# Refining a minibinder against PRTRC system protein C

Target, bacterial PRTRC system protein C: MARIFVYDGREHPDPDPSLSVEEVKATFANFFPEVATAEVRTTQRGEDTIHEFVRRVGTKGQGG

Starting minibinder: SEEDVKEIIELLKEIMTRAATEKEFIRLLKKSKGKIRRFLRRNGIEVEEEEEEEEGEEGEERRVLRMLRRIYIFLLRRARQQ

The predicted pose of the binder on its target:
């Protein structure tokens, strides 16, 4: 029953269970600015919940 | 200060880039504990201590994760104040 956050194929621990996924995403954007607009994909791996931040691609004829 | 913030961001970014797994992330974070503690002190950020925290790897892991949590909250507050 844990949250694991994934970006760029790398797993990170849940920084704070009281933060929403969007707040964690905003925190990640301090390190990787492209995360600010990333899509969040949520899956289950056993008892763990995986939240992946995925760079937006193909939603933009405008390049994004 | 802005310089302190830039340093901690670069440190954490480096760790995030090097670590492939959660366990490796925590291991690298432990190795940077001194730099993280210095950042917290310089910016007046308190980290709560657990009275009955176990010695060993699990206790140290909990301490370093508490420090990471304080950094994330600090950065989040900065973003909201702007």
């Amino acid at each position: 029953m844990a949250r694991i956050f994934v970006y760029d194929g790398r797993e990170h621990p849940d920084p704070d269970p009281s933060l929403s996924v969007e707040e964690v995403k905003a925190t990640f954007a301090n390190f990787f600015p492209e995360v600010a607009t990333a899509e969040v994909r949520t899956t289950q791996r056993g008892e763990d919940t995986i939240h992946e931040f995925v760079r937006r691609v193909g939603t933009k004829g405008q390049g994004g | 200060s802005e310089e302190d913030v830039k340093e901690i961001i670069e440190l954490l970014k480096e760790i995030m880039t090097r670590a492939a797994t959660e366990k490796e992330f925590i291991r690298l974070l432990k190795k940077s504990k001194g730099k993280i503690r210095r950042f917290l002190r310089r910016n007046g950020i308190e980290v709560e201590e657990e009275e009955e925290e176990e010695e060993g790897e699990e206790g140290e892991e909990r301490r370093v994760l508490r420090m990471l949590r304080r950094i994330y909250i600090f950065l989040l507050r900065r973003a909201r104040q702007q």

All structures and outcomes here are computed rather than measured, so real binding may differ.

## Step 1

Do Ala19Glu and Ile26Trp impair the starting design's predicted binding to the target?

Prediction: Yes, binding is expected to suffer. The binder's Ala19, in a loop, and Ile26, in helix 2, only graze target Arg10 and Pro13, respectively. With a charge at one site and a bulky ring at the other, the binder can no longer be placed reliably, so there are no new contacts to explain the loss. The starting design remains the incumbent, the design on which the next step builds.

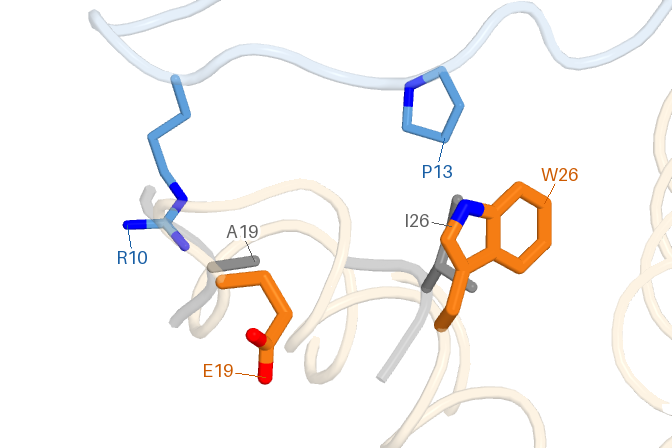
Ala19Glu and Ile26Trp near target Arg10 and Pro13, with old side chains gray, new ones orange and target residues blue. Throughout, dashed lines are the polar contacts of just the one model drawn; the discussion ignores those that don't recur across predictions.

## Step 2

Do Glu22Pro and Ala79Gln tighten or loosen the modelled complex?

Prediction: They tighten it. In binder helix 2, Glu22 rests against target Pro13, whereas proline also lies against Glu11 and His12. In helix 3, Ala79 has no lasting partner, but the longer glutamine hydrogen-bonds to the backbone of target Ala26. Either gain could account for the improvement, and both substitutions are kept.

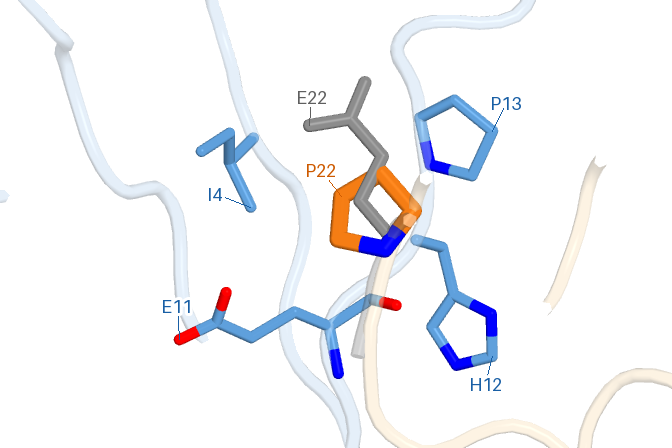
Glu22Pro beside target Ile4, Glu11, His12 and Pro13.

## Step 3

Is the variant with Ile9Leu and Arg69Met expected to be a poorer binder than the incumbent?

Prediction: No, it is about equivalent. Leucine at position 9 of binder helix 1 meets target Phe31, as isoleucine does. Methionine at position 69 of helix 3 still lies against target Asp16, despite lacking arginine's charge. Binder Leu75 loses contact with target Phe31, with no evident net cost. Neither substitution is kept.

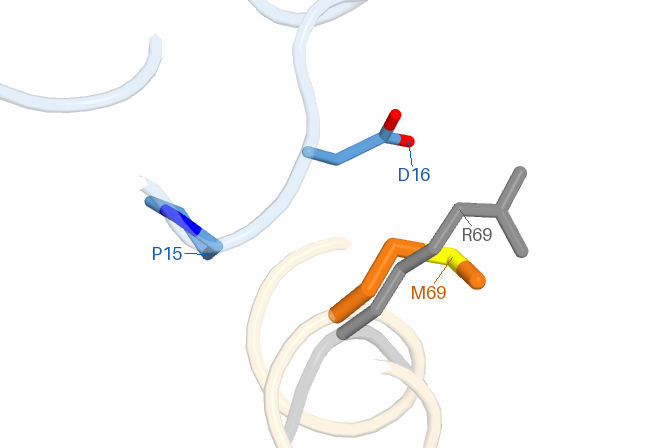
Arg69Met beside target Pro15 and Asp16.

## Step 4

Do Pro22Leu and Tyr72Thr impair predicted binding?

Prediction: No, they improve it. Binder Leu22 keeps proline's contacts with target Glu11, His12 and Pro13 and extends to Ile4. In helix 3, the small Thr72 gives up tyrosine's contact with target Phe31 but retains Pro15 and Thr27.

Binder Leu76 now meets target Thr27, and binder Gln79 rests against target Asn30. Removing the large ring may let helix 3 settle closer, though its effect cannot be separated from that of Leu22. Both substitutions are carried forward.

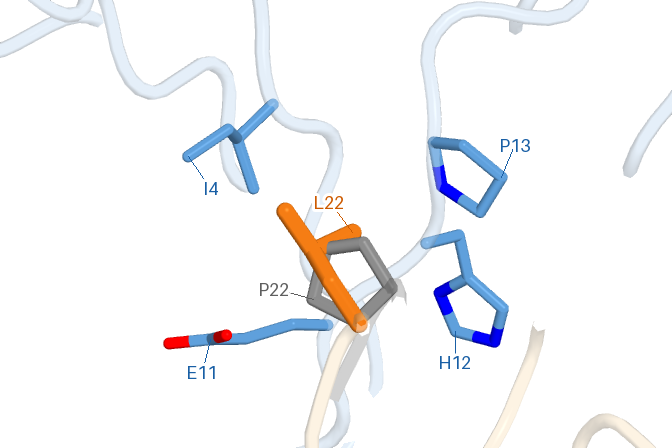
Pro22Leu with target Ile4, Glu11, His12 and Pro13.

## Step 5

In the model, do Phe25Tyr and Arg69His tighten or loosen the complex?

Prediction: They loosen it. In binder helix 2, Tyr25 keeps phenylalanine's contacts with target His12 and Pro13, while binder His69 stays against target Asp16. Elsewhere, binder Leu76 loses target Glu23. The contacts at the substituted sites do not explain the decline, although the added hydroxyl or the loss of a full positive charge near the aspartate might contribute. The incumbent stays.

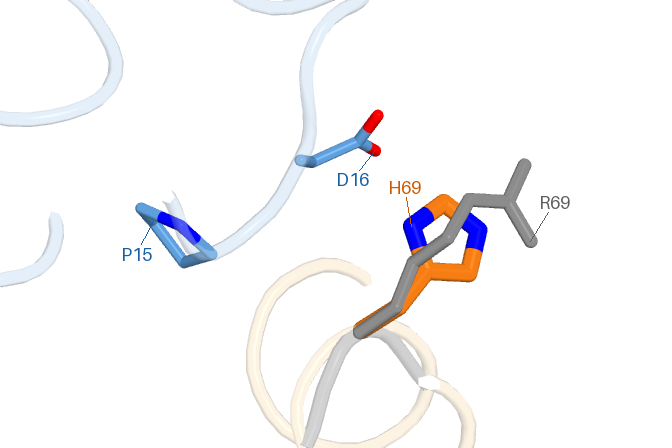
Arg69His next to target Pro15 and Asp16.

## Step 6

Is the variant with Ile9Val and Thr72Leu predicted to bind more poorly than the incumbent?

Prediction: Yes, far more poorly. The incumbent's Ile9 touches target Asn30 and Phe31, but the shorter valine reaches only Phe31. Binder Leu72 keeps target Pro15 and trades Thr27 for Phe31, while binder Leu76 loses target Glu23. Reaching Phe31 from position 72 is apparently not enough to offset these losses. Both substitutions are dropped.

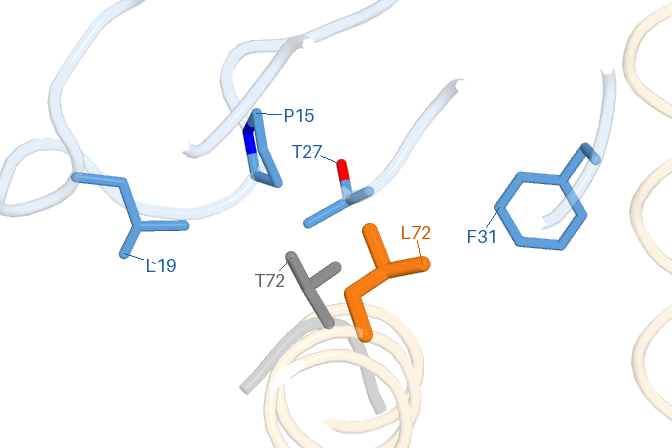
Thr72Leu among target Pro15, Leu19, Thr27 and Phe31.

## Step 7

Do Ile9Thr, Phe25His and Leu75Glu impair binding in the model?

Prediction: Yes, severely. Binder Thr9 keeps target Phe31 but loses Asn30, while binder His25 still meets target His12 and Pro13. In helix 3, Leu75 lies against target Phe31, whereas glutamate merely brushes Asn30.

Binder Leu22 and Leu76 lose target Glu11 and Glu23, respectively, and binder Gln79 loses its bond to target Ala26. A new hydrogen bond from binder Lys13 to the target Phe31 backbone and a contact between binder Leu68 and target Pro15 do not compensate. Making these hydrophobic positions polar probably carries a cost in shedding water. The incumbent is unchanged.

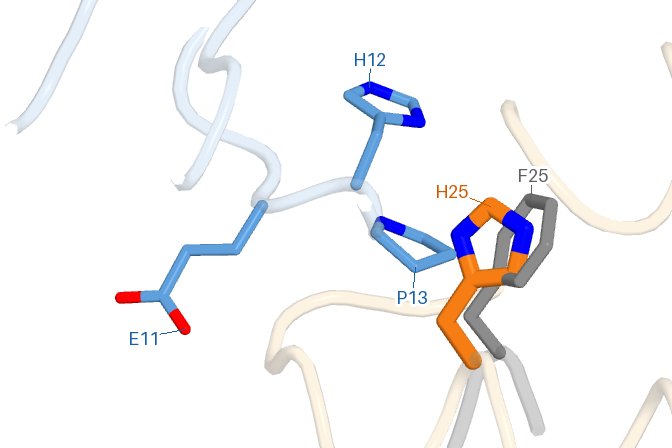
Phe25His beside target Glu11, His12 and Pro13.

## Step 8

Do Met16Arg and Thr17Ser tighten or loosen the computed complex?

Prediction: They loosen it greatly. In binder helix 1, Met16 nestles among the rings of target His12, Phe28, Phe31 and Phe32, and the Thr17 backbone hydrogen-bonds to target Arg10. The variant has no reliable bound arrangement. Putting a charge into that aromatic pocket is a plausible cause, though serine may share responsibility. Neither substitution is kept.

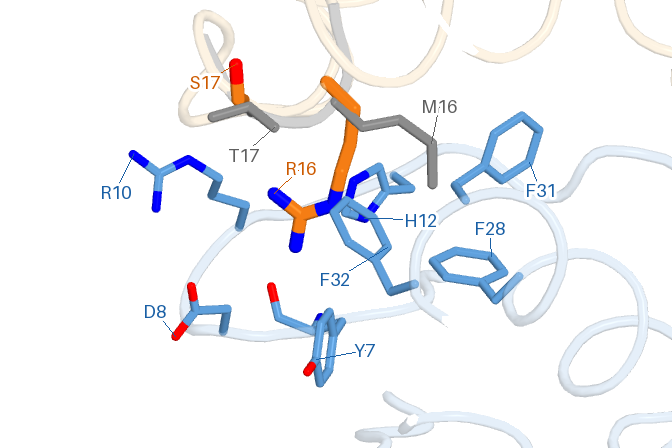
Met16Arg and Thr17Ser laid onto the incumbent's pose, near target Arg10, His12, Phe28, Phe31 and Phe32.

## Step 9

Is the variant with Met16Leu and Thr72Val expected to be a poorer binder than the incumbent?

Prediction: Yes, a much poorer one. Binder Leu16 retains target His12, Phe31 and Phe32 but misses Phe28, perhaps because its branched chain lacks methionine's reach. Binder Val72 meets target Pro15 and Thr27 as threonine does, but has no hydroxyl.

Binder Ala20 loses its backbone hydrogen bond with target Glu11, and binder Leu22 and Phe25 lose target Glu11 and His12, respectively, although binder Leu76 gains target Ala26. Even conservative substitutions can thus disturb neighbouring contacts. The incumbent stays.

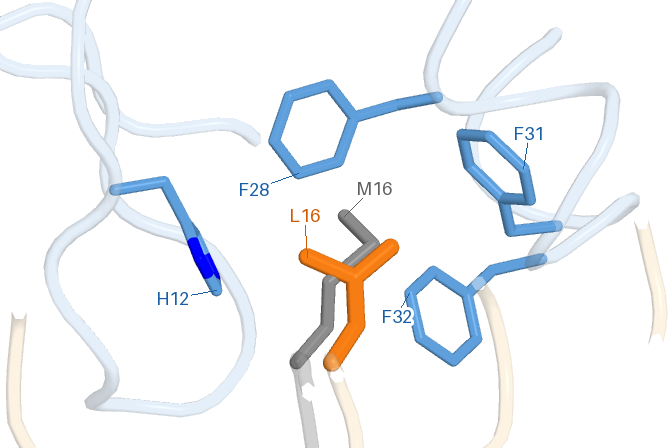
Met16Leu among target His12, Phe28, Phe31 and Phe32.

## Step 10

Do Ala20Gly and Leu22Pro impair predicted binding?

Prediction: No, they strengthen it. In the binder's loop, Gly20 preserves the backbone-to-backbone hydrogen bond with target Glu11. Binder Pro22 matches leucine's contacts with target Ile4, Glu11, His12 and Pro13, and binder Leu68 gains target Pro15.

These similar contacts explain little. A flexible glycine near a rigid proline may suit the turn into helix 2. Since improvements accompany both the removal and the return of proline, the partner substitutions probably matter. Both substitutions join the incumbent.

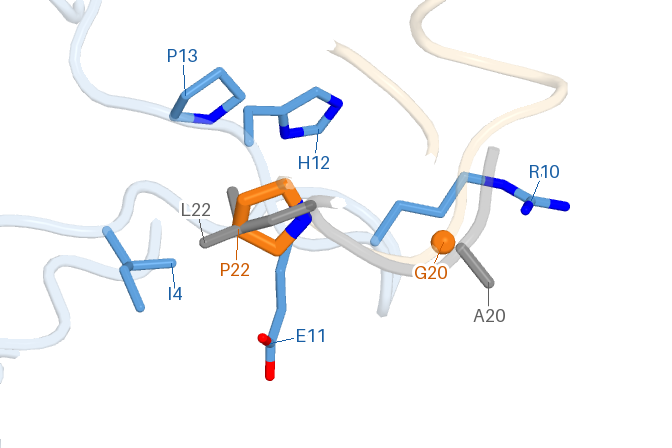
Leu22Pro and Ala20Gly alongside target Ile4, Arg10, Glu11, His12 and Pro13.

## Step 11

In the model, do Thr72Met and Gln79Ala tighten or loosen the complex?

Prediction: They loosen it considerably. The incumbent's Gln79 hydrogen-bonds to the target's Ala26 backbone and to Asn30, whereas alanine forms neither bond and scarcely reaches Asn30. Binder Met72 adds target Phe31 to Pro15 and Thr27, but binder Leu76 loses target Leu19. The missing bonds and the extra bulk could both unsettle helix 3. Neither substitution is carried forward.

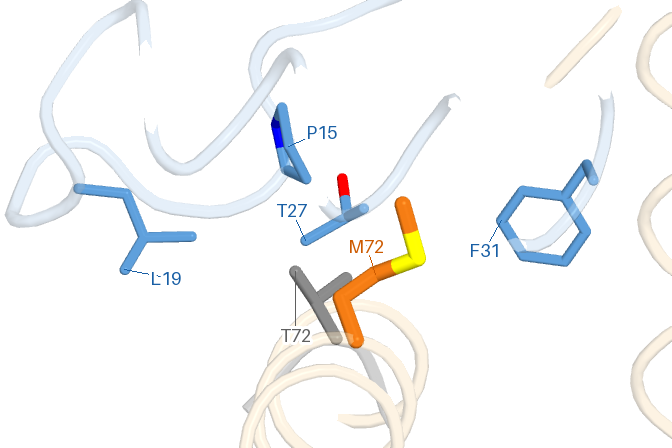
Thr72Met with target Pro15, Leu19, Thr27 and Phe31.

## Step 12

Is the variant with Ala19Pro and Gln79Phe predicted to be a poorer binder than the incumbent?

Prediction: Yes, far poorer. Binder Pro19, like alanine, only skims target Arg10. Binder Phe79 spreads over target Ala26, Ala29 and Asn30 but cannot make glutamine's hydrogen bonds. Binder Thr17 gains target Phe32, while binder Leu76 loses target Thr27. Together with step 11, this suggests that hydrogen bonding matters at position 79, though proline might also strain the loop. The incumbent holds.

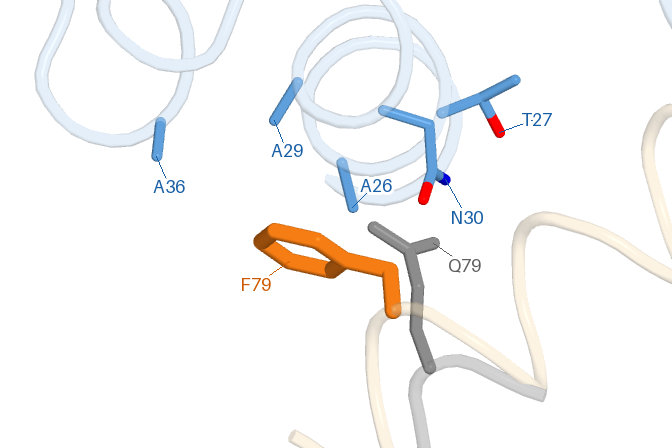
Gln79Phe near target Ala26, Thr27, Ala29 and Asn30.

## Step 13

Do Met16Phe and Pro22Tyr impair computed binding?

Prediction: Yes, sharply. Binder Phe16 meets the same target rings as methionine, but the backbone hydrogen bond that the incumbent's Met16 makes to target His12 disappears. Binder Tyr22 keeps only target Pro13, losing Ile4, Glu11 and His12.

The bond between binder Gly20 and target Glu11 also goes, and binder Phe25 and Leu76 lose target His12 and Thr27, respectively. The larger rings may hold the two backbones apart. Both substitutions are discarded.

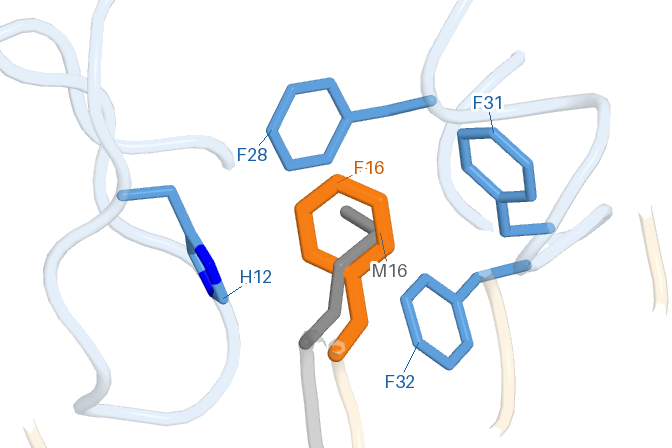
Met16Phe among target His12, Phe28, Phe31 and Phe32.

## Step 14

Do Ile73Leu and Leu76Glu tighten or loosen the modelled complex?

Prediction: They loosen it. Position 73 in binder helix 3 only brushes target Asp16 with either side chain. Binder Leu76 lies against target Leu19, Glu23 and Thr27, whereas glutamate gives up that packing and brings a negative charge close to Glu23. Repulsion and lost packing are the likely causes, and binder Phe25 also loses target His12. The incumbent stays.

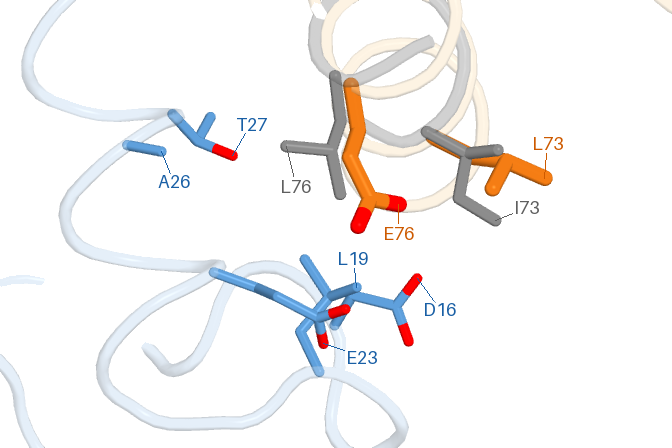
Leu76Glu and Ile73Leu near target Asp16, Leu19, Glu23 and Thr27.

## Step 15

Is the variant with Thr17Leu, Thr72His and Leu75Trp expected to bind more poorly than the incumbent?

Prediction: Yes, by a wide margin. Binder Leu17 keeps the backbone bond to target Arg10 and adds contact with Phe32. Binder His72 retains target Pro15 and Thr27 and hydrogen-bonds to the latter, while binder Trp75 stays on target Phe31.

However, binder Gln79 loses its bond to target Ala26 and its packing against Asn30, and binder Phe25 loses target His12. Bulkier residues may make local gains at the expense of the overall fit. None is kept.

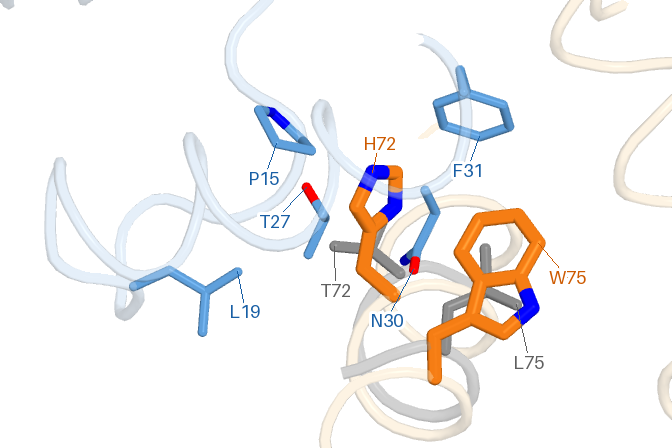
Thr72His and Leu75Trp with target Pro15, Thr27, Asn30 and Phe31.

## Step 16

Do Lys35Arg, Leu65Met and Ile73Leu impair predicted binding?

Prediction: No, they improve it. In helix 3, the incumbent's Leu65 has no stable contact, while the longer methionine reaches target Pro13. Binder Leu73 lightly touches target Leu19 as well as Asp16. Position 35 in helix 2 has no lasting target partner before or after, and binder Phe25 loses target His12. Met65 offers the clearest explanation, but it is not tested alone. All three substitutions are kept.

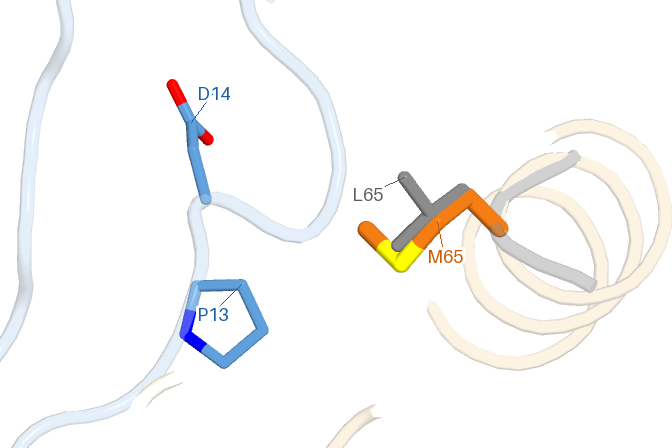
Leu65Met beside target Pro13 and Asp14.

## The resulting design

The best design overall comes from step 16: SEEDVKEIIELLKEIMTRAGTPKEFIRLLKKSKGRIRRFLRRNGIEVEEEEEEEEGEEGEERRVMRMLRRITLFLLRRQRQQ

It differs from the start by Ala20Gly, Glu22Pro, Lys35Arg, Leu65Met, Tyr72Thr, Ile73Leu and Ala79Gln. It is predicted to bind far better than the starting design, and its interface is modelled with confidence.

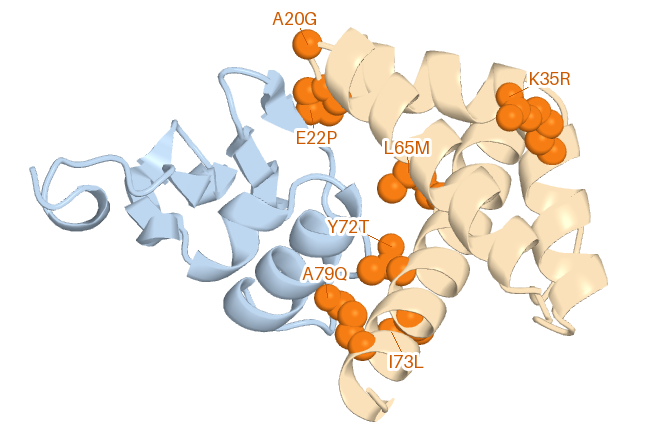
The final complex, with the target pale blue, the binder pale orange and side chains that differ from the start as orange spheres.

## What this target wants from a binder

Because every step combines substitutions, preferences at single positions are inferences.

Around the target's aromatic patch, the predictions favor a flexible, nonpolar methionine at binder position 16, reaching target His12, Phe28, Phe31 and Phe32. The binder's hydrophobic Ile9, Leu12 and Leu75, along with Lys13, gather around target Phe31.

Along target Arg10 to Pro13, they favor a close backbone fit. Binder Thr17 and Gly20 supply backbone hydrogen bonds and a compact Pro22 lies alongside, while the nonpolar Phe25 and Met65 cover target Pro13.

On binder helix 3, they favor a small threonine at 72 facing target Pro15 and Thr27, leucine at 76 against target Leu19, Glu23 and Thr27, and glutamine at 79 hydrogen-bonding to target Ala26 and Asn30. Binder Leu68 also covers target Pro15, while binder Arg69 and Arg80 form salt bridges with target Asp16 and Glu23, respectively.

The predictions argue against charged, branched or aromatic replacements at binder position 16, making positions 9, 25 and 75 polar together, a large ring at 22, extra bulk at 72, a negative charge at 76 and losing the amide at 79. They favor new contacts that leave the existing hydrogen bonds in place.